The starting design was a 117-residue nanobody modelled against a cyclophilin-like domain-containing protein from Bacteroidota.

Starting design: DVQLVESGGGVVQPGGSLRLSCVASGYTGRFALMGWYRQAPGKEREKVAHITGNGYAEYADSAKGRFTISRDESKNTVYLQMNSLRPEDTAAYYCRAVAYRRTDDYWGQGTLVTVSS

Target: MKIRIQQNKVRYRLSKSDVAQLAAEGYLEEKTTFPQGQLTYALQSLPDTDSLSASFENQQITIYIPESFAKTWPDNNVVGTDFHMPLNAGDSLYILVEKDFKCLDNDAEDQSDNYENPNQTC

Backbone model:
């Protein structure tokens, strides 16, 4: 699972295995280890929820995703889901969770578990 | 191990108020979601309100404007403030909690709310 953070935007990209794990187990995380600690970013499905939300607590970023979306996602062609989460003072956090597609112009990473990209480039 | 205990149910007249409490014990982690559900006799259990680990509340249409969900500072206690109660609010009210990371789903035993004149 990959994370991109730019301004008030957080984007997760999930491989095939990531999408399957989310549907089956309802939770996945990635950790980056630094000399003094770890940064964690995680995705958890929640029952009876209608939209994405995000938290940042204890050096952990967590996106919460509707279970209804997560459970059917491995078996459908839906690319992803998004939400503008309201913040204080009229600001918002844009949250995007999507399938990770293969890119022909990216030879720097193992893409064998990514989704086939009809455009073949990103 | 994990127990959810509801309290604050009772008998009240139409237009009255009740405050439900749910205390979680036997869990050292965080909850990703805590919420309230209700089941009236002969009906299916329905969501009333929930609050996510980041503090966002969602309400059923029947609860909006009358009920308020909140959580204490420990995040192991959830409240439902119920105002302007109606006879159709008569139900058993159940607390629900979903564990962070483990995704385990916990339910309380319920507390009865009766709204009648």
């Amino acid at each position: 699972m990959k994370i991109r953070i730019q301004q008030n935007k957080v984007r997760y990209r999930l491989s095939k295995s990531d999408v399957a794990q989310l549907a089956a187990e309802g939770y996945l995380e990635e950790k980056t280890t630094f000399p003094q600690g770890q940064l964690t970013y995680a995705l958890q499905s929640l029952p009876d929820t209608d939209s994405l939300s995000a938290s940042f607590e204890n050096q952990q970023i967590t996106i919460y995703i509707p279970e209804s979306f997560a459970k059917t996602w491995p078996d459908n062609n839906v690319v992803g889901t998004d939400f503008h989460m309201p913040l204080n003072a009229g600001d918002s956090l844009y949250i995007l969770v999507e399938k990770d597609f293969k890119c022909l112009d990216n030879d720097a990473e193992d893409q064998s578990d990514n989704y086939e990209n009809p455009n073949q480039t990103c | 191990d994990v127990q959810l205990v509801e309290s604050g149910g009772g008998v009240v007249q139409p237009g009255g108020s009740l405050r439900l409490s749910c205390v979680a014990s036997g869990y050292t982690g965080r909850f990703a979601l805590m919420g309230w559900y209700r089941q009236a006799p002969g009906k299916e259990r329905e969501k009333v309100a929930h609050i996510t680990g980041n503090g966002y509340a969602e309400y059923a249409d029947s609860a909006k404007g009358r009920f308020t969900i909140s959580r204490d500072e420990s995040k192991n206690t959830v409240y439902l403030q119920m105002n302007s109660l109606r006879p159709e609010d008569t139900a058993a009210y159940y607390c629900r909690a979903v564990a962070y990371r483990r995704t385990d789903d916990y339910w309380g035993q319920g507390t009865l709310v009766t709204v009648s004149s």

All structures and binding outcomes described here were computed, not measured. Residues are numbered sequentially along each chain, not by an antibody scheme.

The nanobody met the target with its three binding loops (CDRs) and part of its framework. In CDR1, Arg30 formed a salt bridge with target Glu57, while Ala32 and Leu33 rested on target Tyr64 and Leu46. CDR2 lay along target Thr49 to Ser55. Framework Tyr37 and Lys47 joined CDR3 Arg96 around target Asp48, and CDR3 continued across target Gln44, Tyr27 and Thr62.

The first design changed arginine 30 to glutamine, glycine 53 to glutamate, alanine 99 to glycine and arginine 101 to histidine. In the model, these substitutions appeared to leave the nanobody far worse at binding. It could not be placed reliably, so only the old contacts offered clues. Removing the arginines probably cost salt bridges to target Glu57 and Glu29, while the new CDR2 glutamate may have repelled target Glu57.

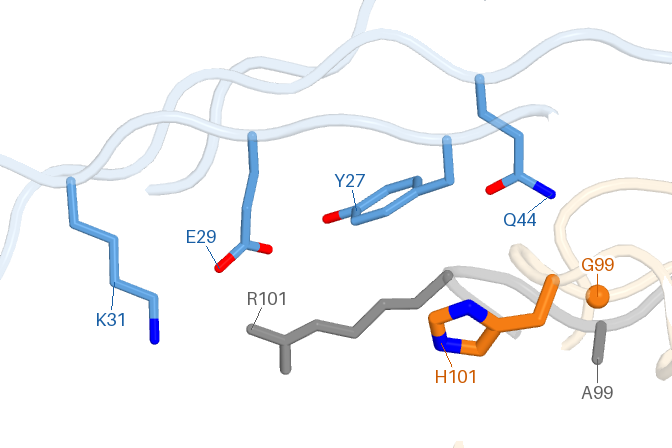
Arginine 101 to histidine and alanine 99 to glycine, overlaid on the earlier pose, with old side chains gray, new ones orange and target Tyr27, Glu29 and Gln44 blue. Throughout, dashed lines are the polar contacts of just the one model drawn; only those that persist from model to model count as bonds in the text.

Again from the start, glycine 53 was changed to valine and arginine 96 to isoleucine. For predicted binding, the pair was very harmful, and no dependable pose emerged. Isoleucine could not have replaced the arginine's salt bridge to target Asp48, and valine may have crowded the spot where glycine grazed target Glu57 and Tyr64.

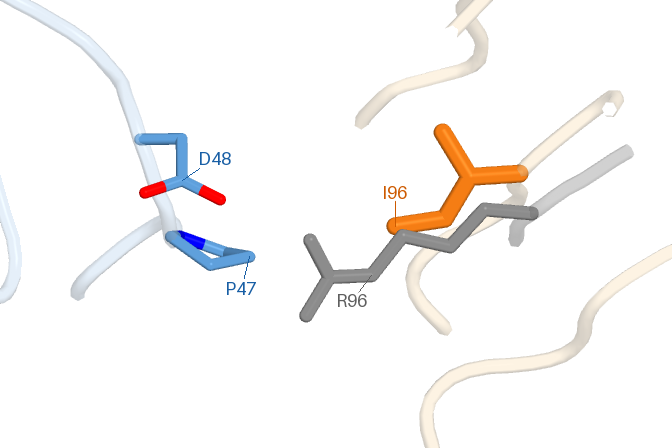
Arginine 96 to isoleucine, beside target Pro47 and Asp48.

The variant with asparagine 54 to proline in CDR2, plus arginine 101 to glycine and threonine 103 to arginine in CDR3, was a stronger predicted binder than the start and became the running best. Threonine had rested on target Gly26 and Gln44, whereas Arg103 hydrogen-bonded to the target backbone from Ala23 to Glu25, a job suited to its long reach and many donors. Gly101 gave up the salt bridge to target Glu29 but kept the backbone bond to target Gln44. Pro54 lost a hydrogen bond yet stayed against target Ser55. The new backbone bonds may have outweighed these losses, though no substitution was tested alone.

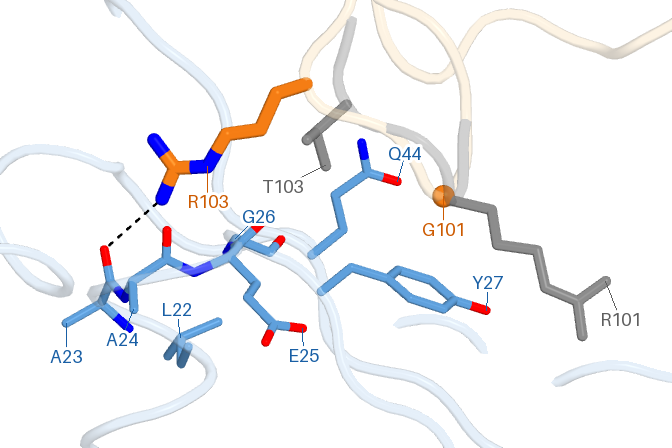
Threonine 103 to arginine and arginine 101 to glycine, with target Leu22 through Tyr27 and Gln44.

With arginine 30 to phenylalanine, tyrosine 56 to arginine, arginine 96 to lysine and glycine 101 to asparagine in place, predicted binding fell steeply below the running best. The pose was uncertain. Likely costs included the salt bridge from Arg30 to target Glu57 and the fit of the Tyr56 ring against target Phe83, Met85 and Pro86, a nonpolar patch ill suited to a charge.

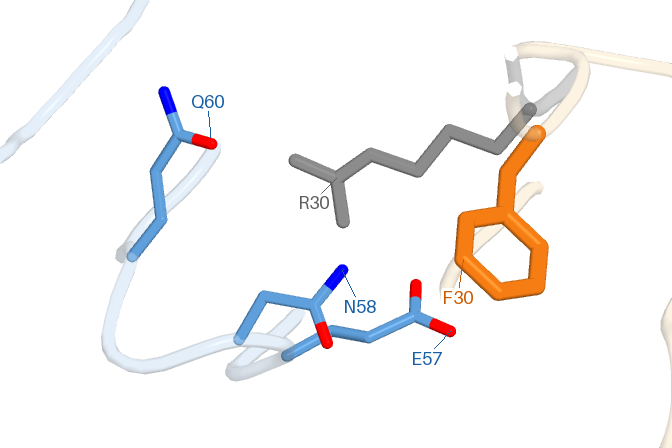
Arginine 30 to phenylalanine, overlaid on the earlier pose near target Glu57, Asn58 and Gln60.

When introduced together, arginine 30 to histidine, alanine 32 to valine, proline 54 to histidine and arginine 103 to lysine severely impaired modelled binding. The model settled on no clear arrangement. Lysine kept the charge at position 103 but may not have reproduced arginine's spread of bonds to the target backbone, and a mostly neutral His30 was probably a poorer partner for target Glu57.

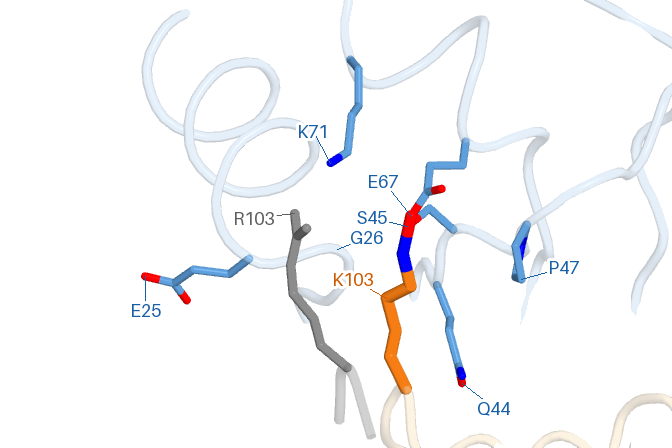
Arginine 103 to lysine, with target Glu25, Gly26, Gln44 and Lys71.

Changing proline 54 to serine, tyrosine 56 to methionine, arginine 96 to glutamine and arginine 103 to asparagine appeared, in the model, to make binding much worse. The nanobody shifted. Gln96 lacked the salt bridge to target Asp48, Met56 no longer reached target Met85 or Pro86, and Asn103 bonded to the target backbone only at Glu25. A new hydrogen bond from Ser54 to target Ser53 evidently did not compensate.

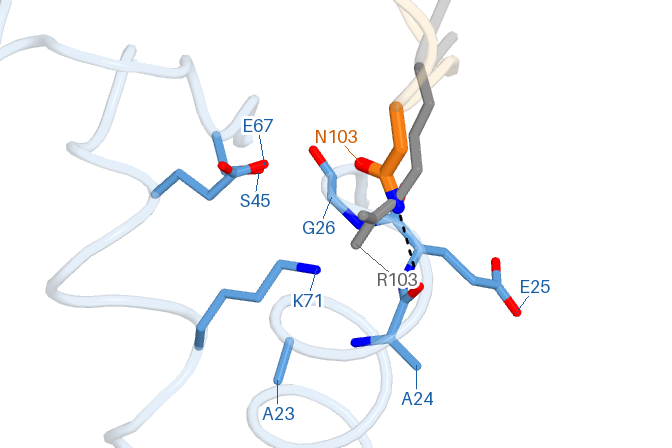
Arginine 103 to asparagine, beside target Ala23 through Gly26.

Next came proline 54 to tyrosine, arginine 96 to histidine and tyrosine 100 to histidine. For computed binding, the set was highly damaging. Tyr54 still lay against target Ser55, but His96 made no salt bridge to target Asp48. His100 kept a hydrogen bond to target Gln60 while losing the packing against target Tyr27 and Tyr64. Either CDR3 loss could have contributed.

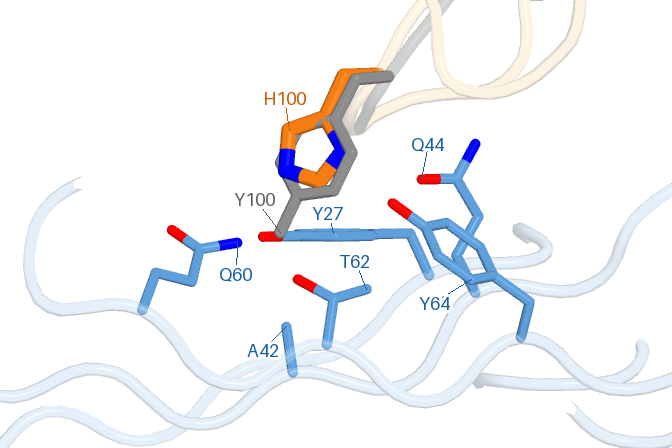
Tyrosine 100 to histidine, among target Tyr27, Gln60, Thr62 and Tyr64.

The design carrying glycine 53 to lysine, glycine 101 to serine and arginine 102 to histidine was predicted to bind far more weakly than the running best. Its placement was too doubtful to read contacts from. Binder positions 101 and 102 had held target Gln44 through their backbone, so an altered loop shape was one possible cause, and lysine's bulk near target Tyr64 another.

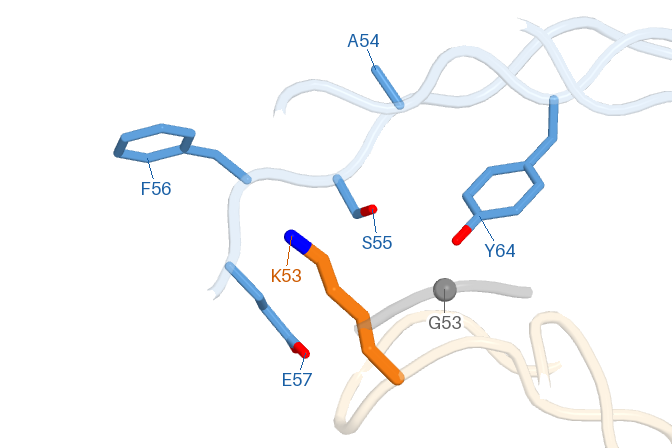
Glycine 53 to lysine, near target Ser55, Glu57 and Tyr64.

With threonine 52 to isoleucine in CDR2 and tyrosine 100 to leucine in CDR3, predicted binding rose, and both were carried forward. Threonine had touched target Leu46 and hydrogen-bonded to target Ser53. Isoleucine traded that bond for wider packing across target Leu46, Thr49 and Tyr64. Leu100 only brushed the surface where tyrosine had packed and hydrogen-bonded. Better nonpolar contact at position 52 was therefore a plausible explanation, but the pair was never separated.

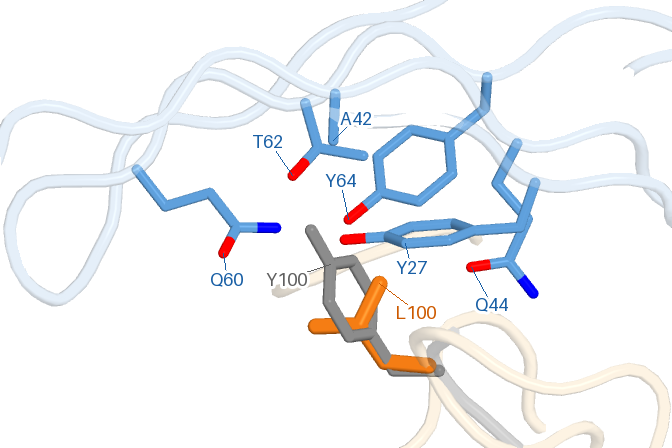
Tyrosine 100 to leucine, among target Tyr27, Gln44, Gln60, Thr62 and Tyr64.

Introduced into this new running best, glycine 53 to arginine and proline 54 to tyrosine impaired predicted binding. Arg53 gained a salt bridge to target Glu57, but Tyr54 left target Ser55, Ile52 left target Thr49, and framework Lys47 lost a salt bridge to target Asp50. An attractive local contact seemed to have come at the expense of the surrounding fit.

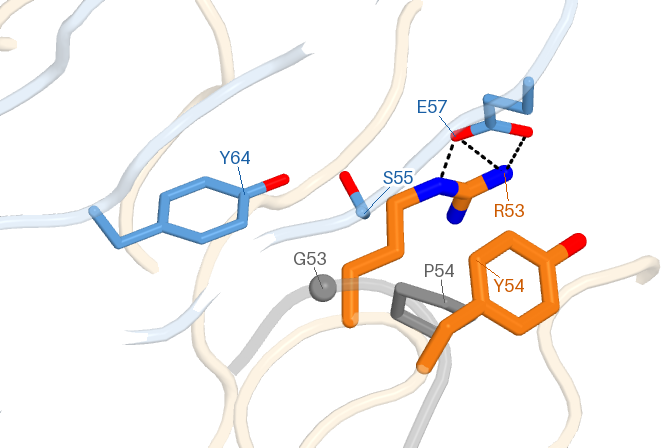
Proline 54 to tyrosine and glycine 53 to arginine, with target Ser55, Glu57 and Tyr64.

In the model, glycine 55 to serine in CDR2, with valine 98 to isoleucine, arginine 102 to threonine and aspartate 104 to serine in CDR3, appeared to leave the nanobody better at binding. This became the running best. Ile98 lay on target Leu46 and Pro47 as valine had, and the other new residues made no lasting target contact. Nearby, Arg103 gained packing against target Gly26 and Gln44, while Arg96 lost its packing against target Pro47. The contacts did not clearly explain the gain.

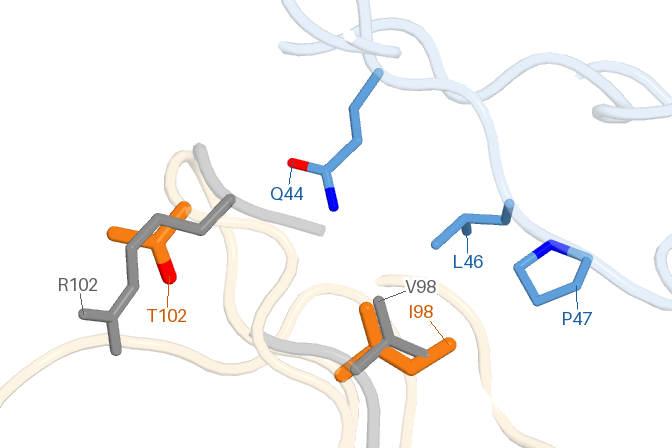
Valine 98 to isoleucine and arginine 102 to threonine, with target Gln44, Leu46 and Pro47.

Another design combined leucine 33 to tyrosine, arginine 96 to tryptophan and leucine 100 to aspartate. For predicted binding, this was very harmful. The nanobody moved, with Tyr33 reaching target Tyr64 and Asp100 hydrogen-bonding to target Ser55 and Tyr64. Trp96, however, found no stable partner, and the missing salt bridges to target Asp48 and Asp50 probably outweighed those additions.

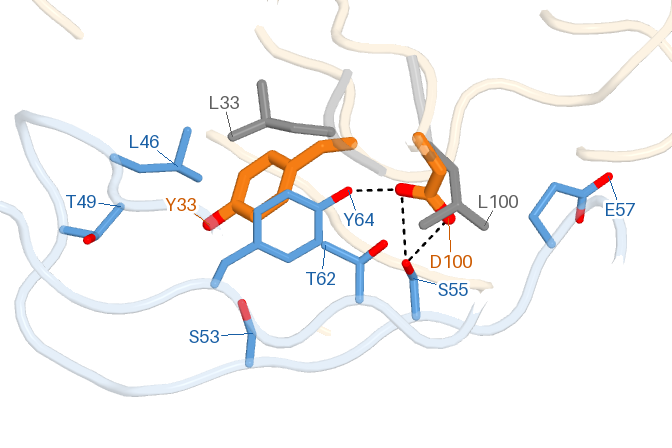
Leucine 100 to aspartate and leucine 33 to tyrosine near target Leu46, Ser55 and Tyr64, with the old binder overlaid on the new pose.

The alanine 32 to histidine and arginine 103 to asparagine variant was a much weaker modelled binder than the running best. His32 added hydrogen bonds to target Gln44 and Tyr64, and Asn103 also bonded to target Gln44. Yet the hold on the target Glu25 backbone vanished, as did the backbone bond from Ala99 to target Gln44. The new bonds may have displaced more useful ones.

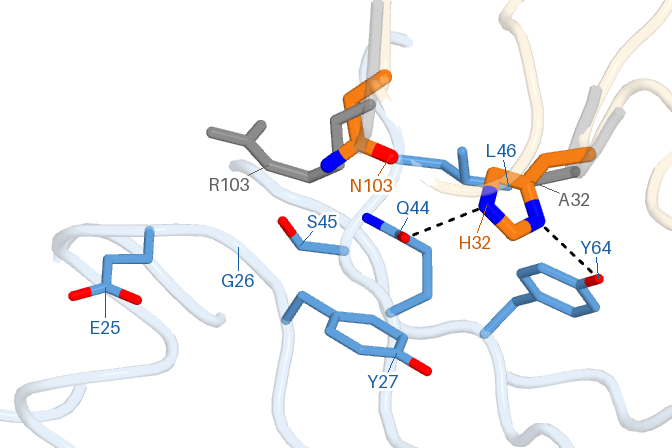
Arginine 103 to asparagine and alanine 32 to histidine, with target Glu25, Gln44, Leu46 and Tyr64.

With alanine 32 to histidine, isoleucine 52 to methionine, glutamate 58 to aspartate and leucine 100 to serine, computed binding fell sharply. In an altered pose, His32 met target Ser53, Ser100 met target Glu57, and Met52 lost isoleucine's close packing. The shorter Asp58 in CDR2 stayed near target Asp50 without glutamate's bonds to the backbone there, apparently keeping the repulsion and losing the benefit.

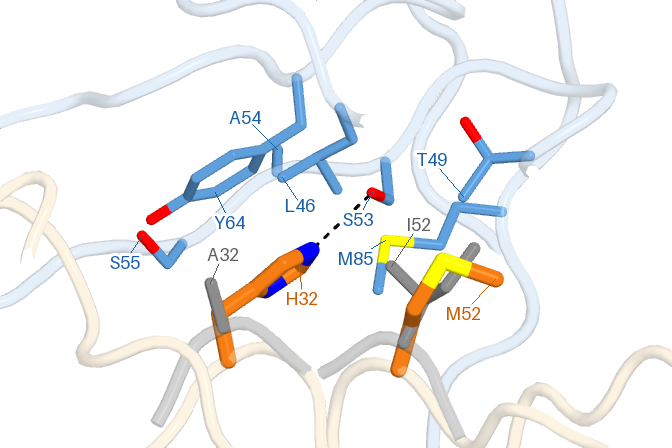
Alanine 32 to histidine and isoleucine 52 to methionine near target Leu46, Thr49, Ser53 and Tyr64, with the old binder overlaid on the new pose.

When introduced together, alanine 32 to glutamine, isoleucine 52 to valine, glycine 101 to glutamate and arginine 103 to threonine greatly impaired predicted binding. Gln32 hydrogen-bonded to target Tyr64, but the smaller Val52 no longer reached target Leu46 or Thr49. Neither Glu101 nor Thr103 held the target steadily, and Ala99 lost its bond to target Gln44, suggesting that CDR3 had loosened.

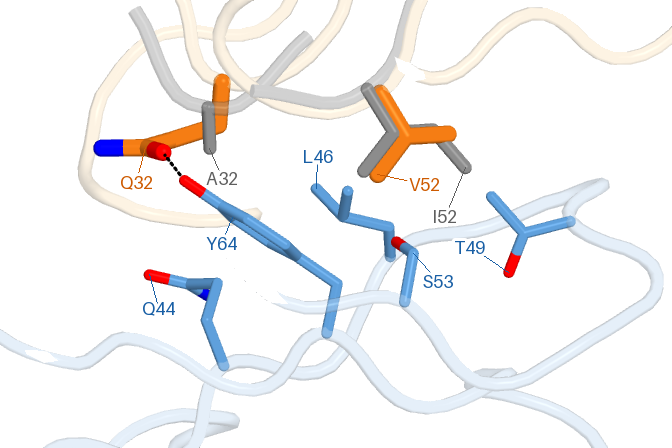
Isoleucine 52 to valine and alanine 32 to glutamine, with target Leu46, Thr49 and Tyr64.

In the model, alanine 32 to aspartate, histidine 50 to tyrosine, isoleucine 98 to proline and leucine 100 to alanine appeared to make binding far worse. Tyr50 preserved the contact with target Thr49, but Asp32 sat near the like-charged target Glu57, Pro98 lost target Pro47, and Ala100 made no consistent contact. Repulsion and reduced packing may both have driven the accompanying change of pose.

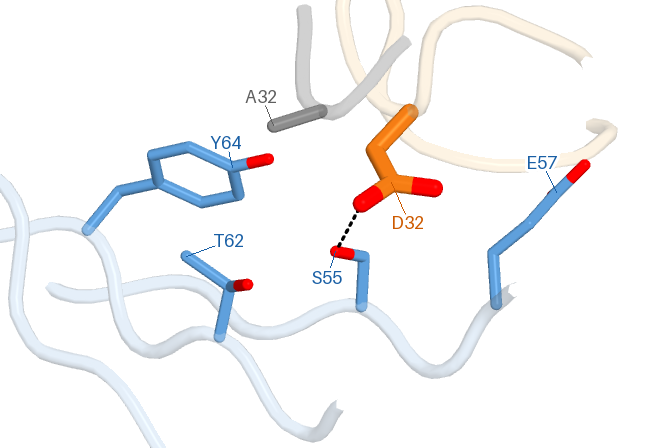
Alanine 32 to aspartate near target Ser55, Glu57 and Tyr64, with the old binder overlaid on the new pose.

Proline 54 to isoleucine, glutamate 58 to glutamine, isoleucine 98 to proline and leucine 100 to tyrosine were, together, very detrimental to predicted binding. The nanobody repositioned, and the restored Tyr100 lay on target Gln44 instead of its original partners. Gln58 removed a like-charge pairing but lost the bonds to the target backbone. Pro98 left target Leu46 and may have distorted CDR3, since neighbouring Ala99 lost its bond to target Gln44.

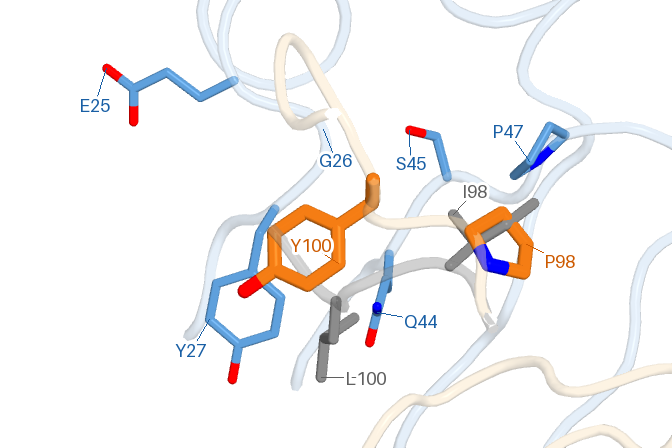
Leucine 100 to tyrosine and isoleucine 98 to proline near target Tyr27, Gln44 and Pro47, with the old binder overlaid on the new pose.

The tyrosine 56 to asparagine and glycine 101 to aspartate variant was a weaker predicted binder than the running best. Asn56 hydrogen-bonded to target Ser53 but gave up the ring's contact with target Phe83 and Met85. Asp101 kept the backbone bond to target Gln44 while bringing negative charge near target Glu29. Lost packing, repulsion or both could have been responsible.

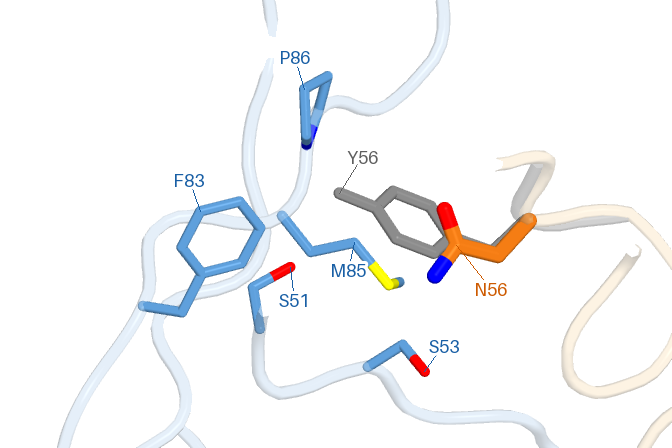
Tyrosine 56 to asparagine, beside target Ser53, Phe83 and Met85.

With glycine 53 to aspartate, glutamate 58 to asparagine and arginine 103 to glutamate in place, modelled binding fell. Asp53 hydrogen-bonded to target Ser55 and Tyr64 but lay near target Glu57, and Asn58 let go of the target. Glu103 lost the backbone bond to target Glu25 and approached target Glu67. Adding acids to this acidic surface probably contributed.

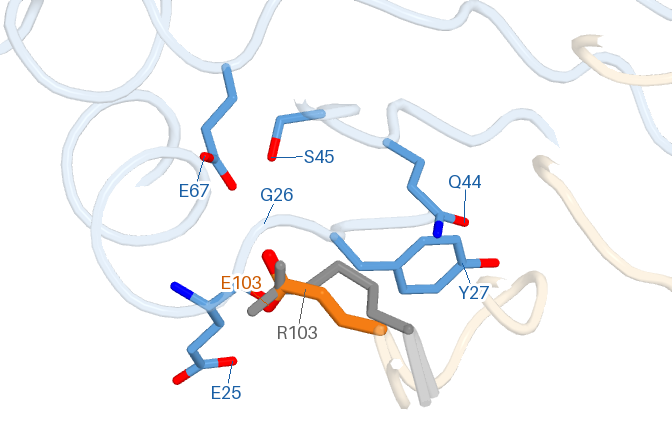
Arginine 103 to glutamate, with target Glu25, Gly26, Gln44 and Glu67.

The best design overall thus carried Ile52, Pro54, Ser55, Ile98, Leu100, Gly101, Thr102, Arg103 and Ser104. It was predicted to bind far better than the start, with a confidently modelled interface.

Final design: DVQLVESGGGVVQPGGSLRLSCVASGYTGRFALMGWYRQAPGKEREKVAHIIGPSYAEYADSAKGRFTISRDESKNTVYLQMNSLRPEDTAAYYCRAIALGTRSDYWGQGTLVTVSS

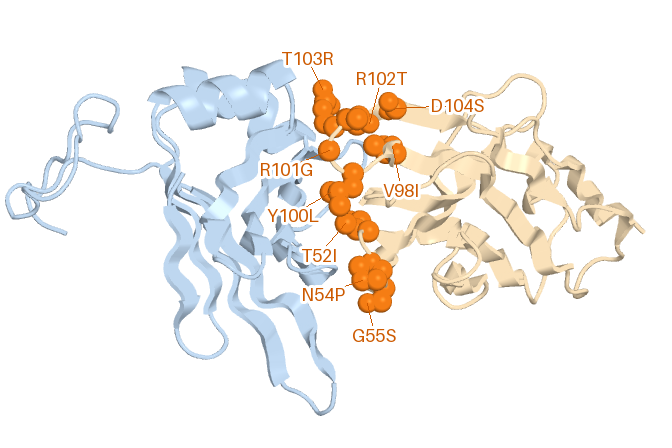
The final complex, with the target pale blue, the binder pale orange and side chains that differ from the start as orange spheres.

Because substitutions always came in groups, the preferences of individual positions remained inferences. The predictions favored arginine at binder position 96, paired with target Asp48, and at 103, reaching the backbone of target Glu25. Every design that replaced either lost ground, even with lysine. They also favored keeping Arg30 beside target Glu57, framework Tyr37 and Lys47 at target Asp48, and Glu58 bonded to the backbone of target Asp50 and Ser51 despite its charge.

Around target Leu46, Pro47 and Tyr64, the predictions favored nonpolar side chains of fitting size: a small Ala32, with Leu33, Ile52 and Ile98. They preferred an aromatic Tyr56 against target Phe83 and Met85, proline at 54, leucine at 100, and glycine at 53 and 101, with the CDR3 backbone bonded to target Gln44. They disfavored designs with larger residues at binder positions 32 or 53, proline at 98, or new acids near the target's glutamates, even when those designs gained hydrogen bonds.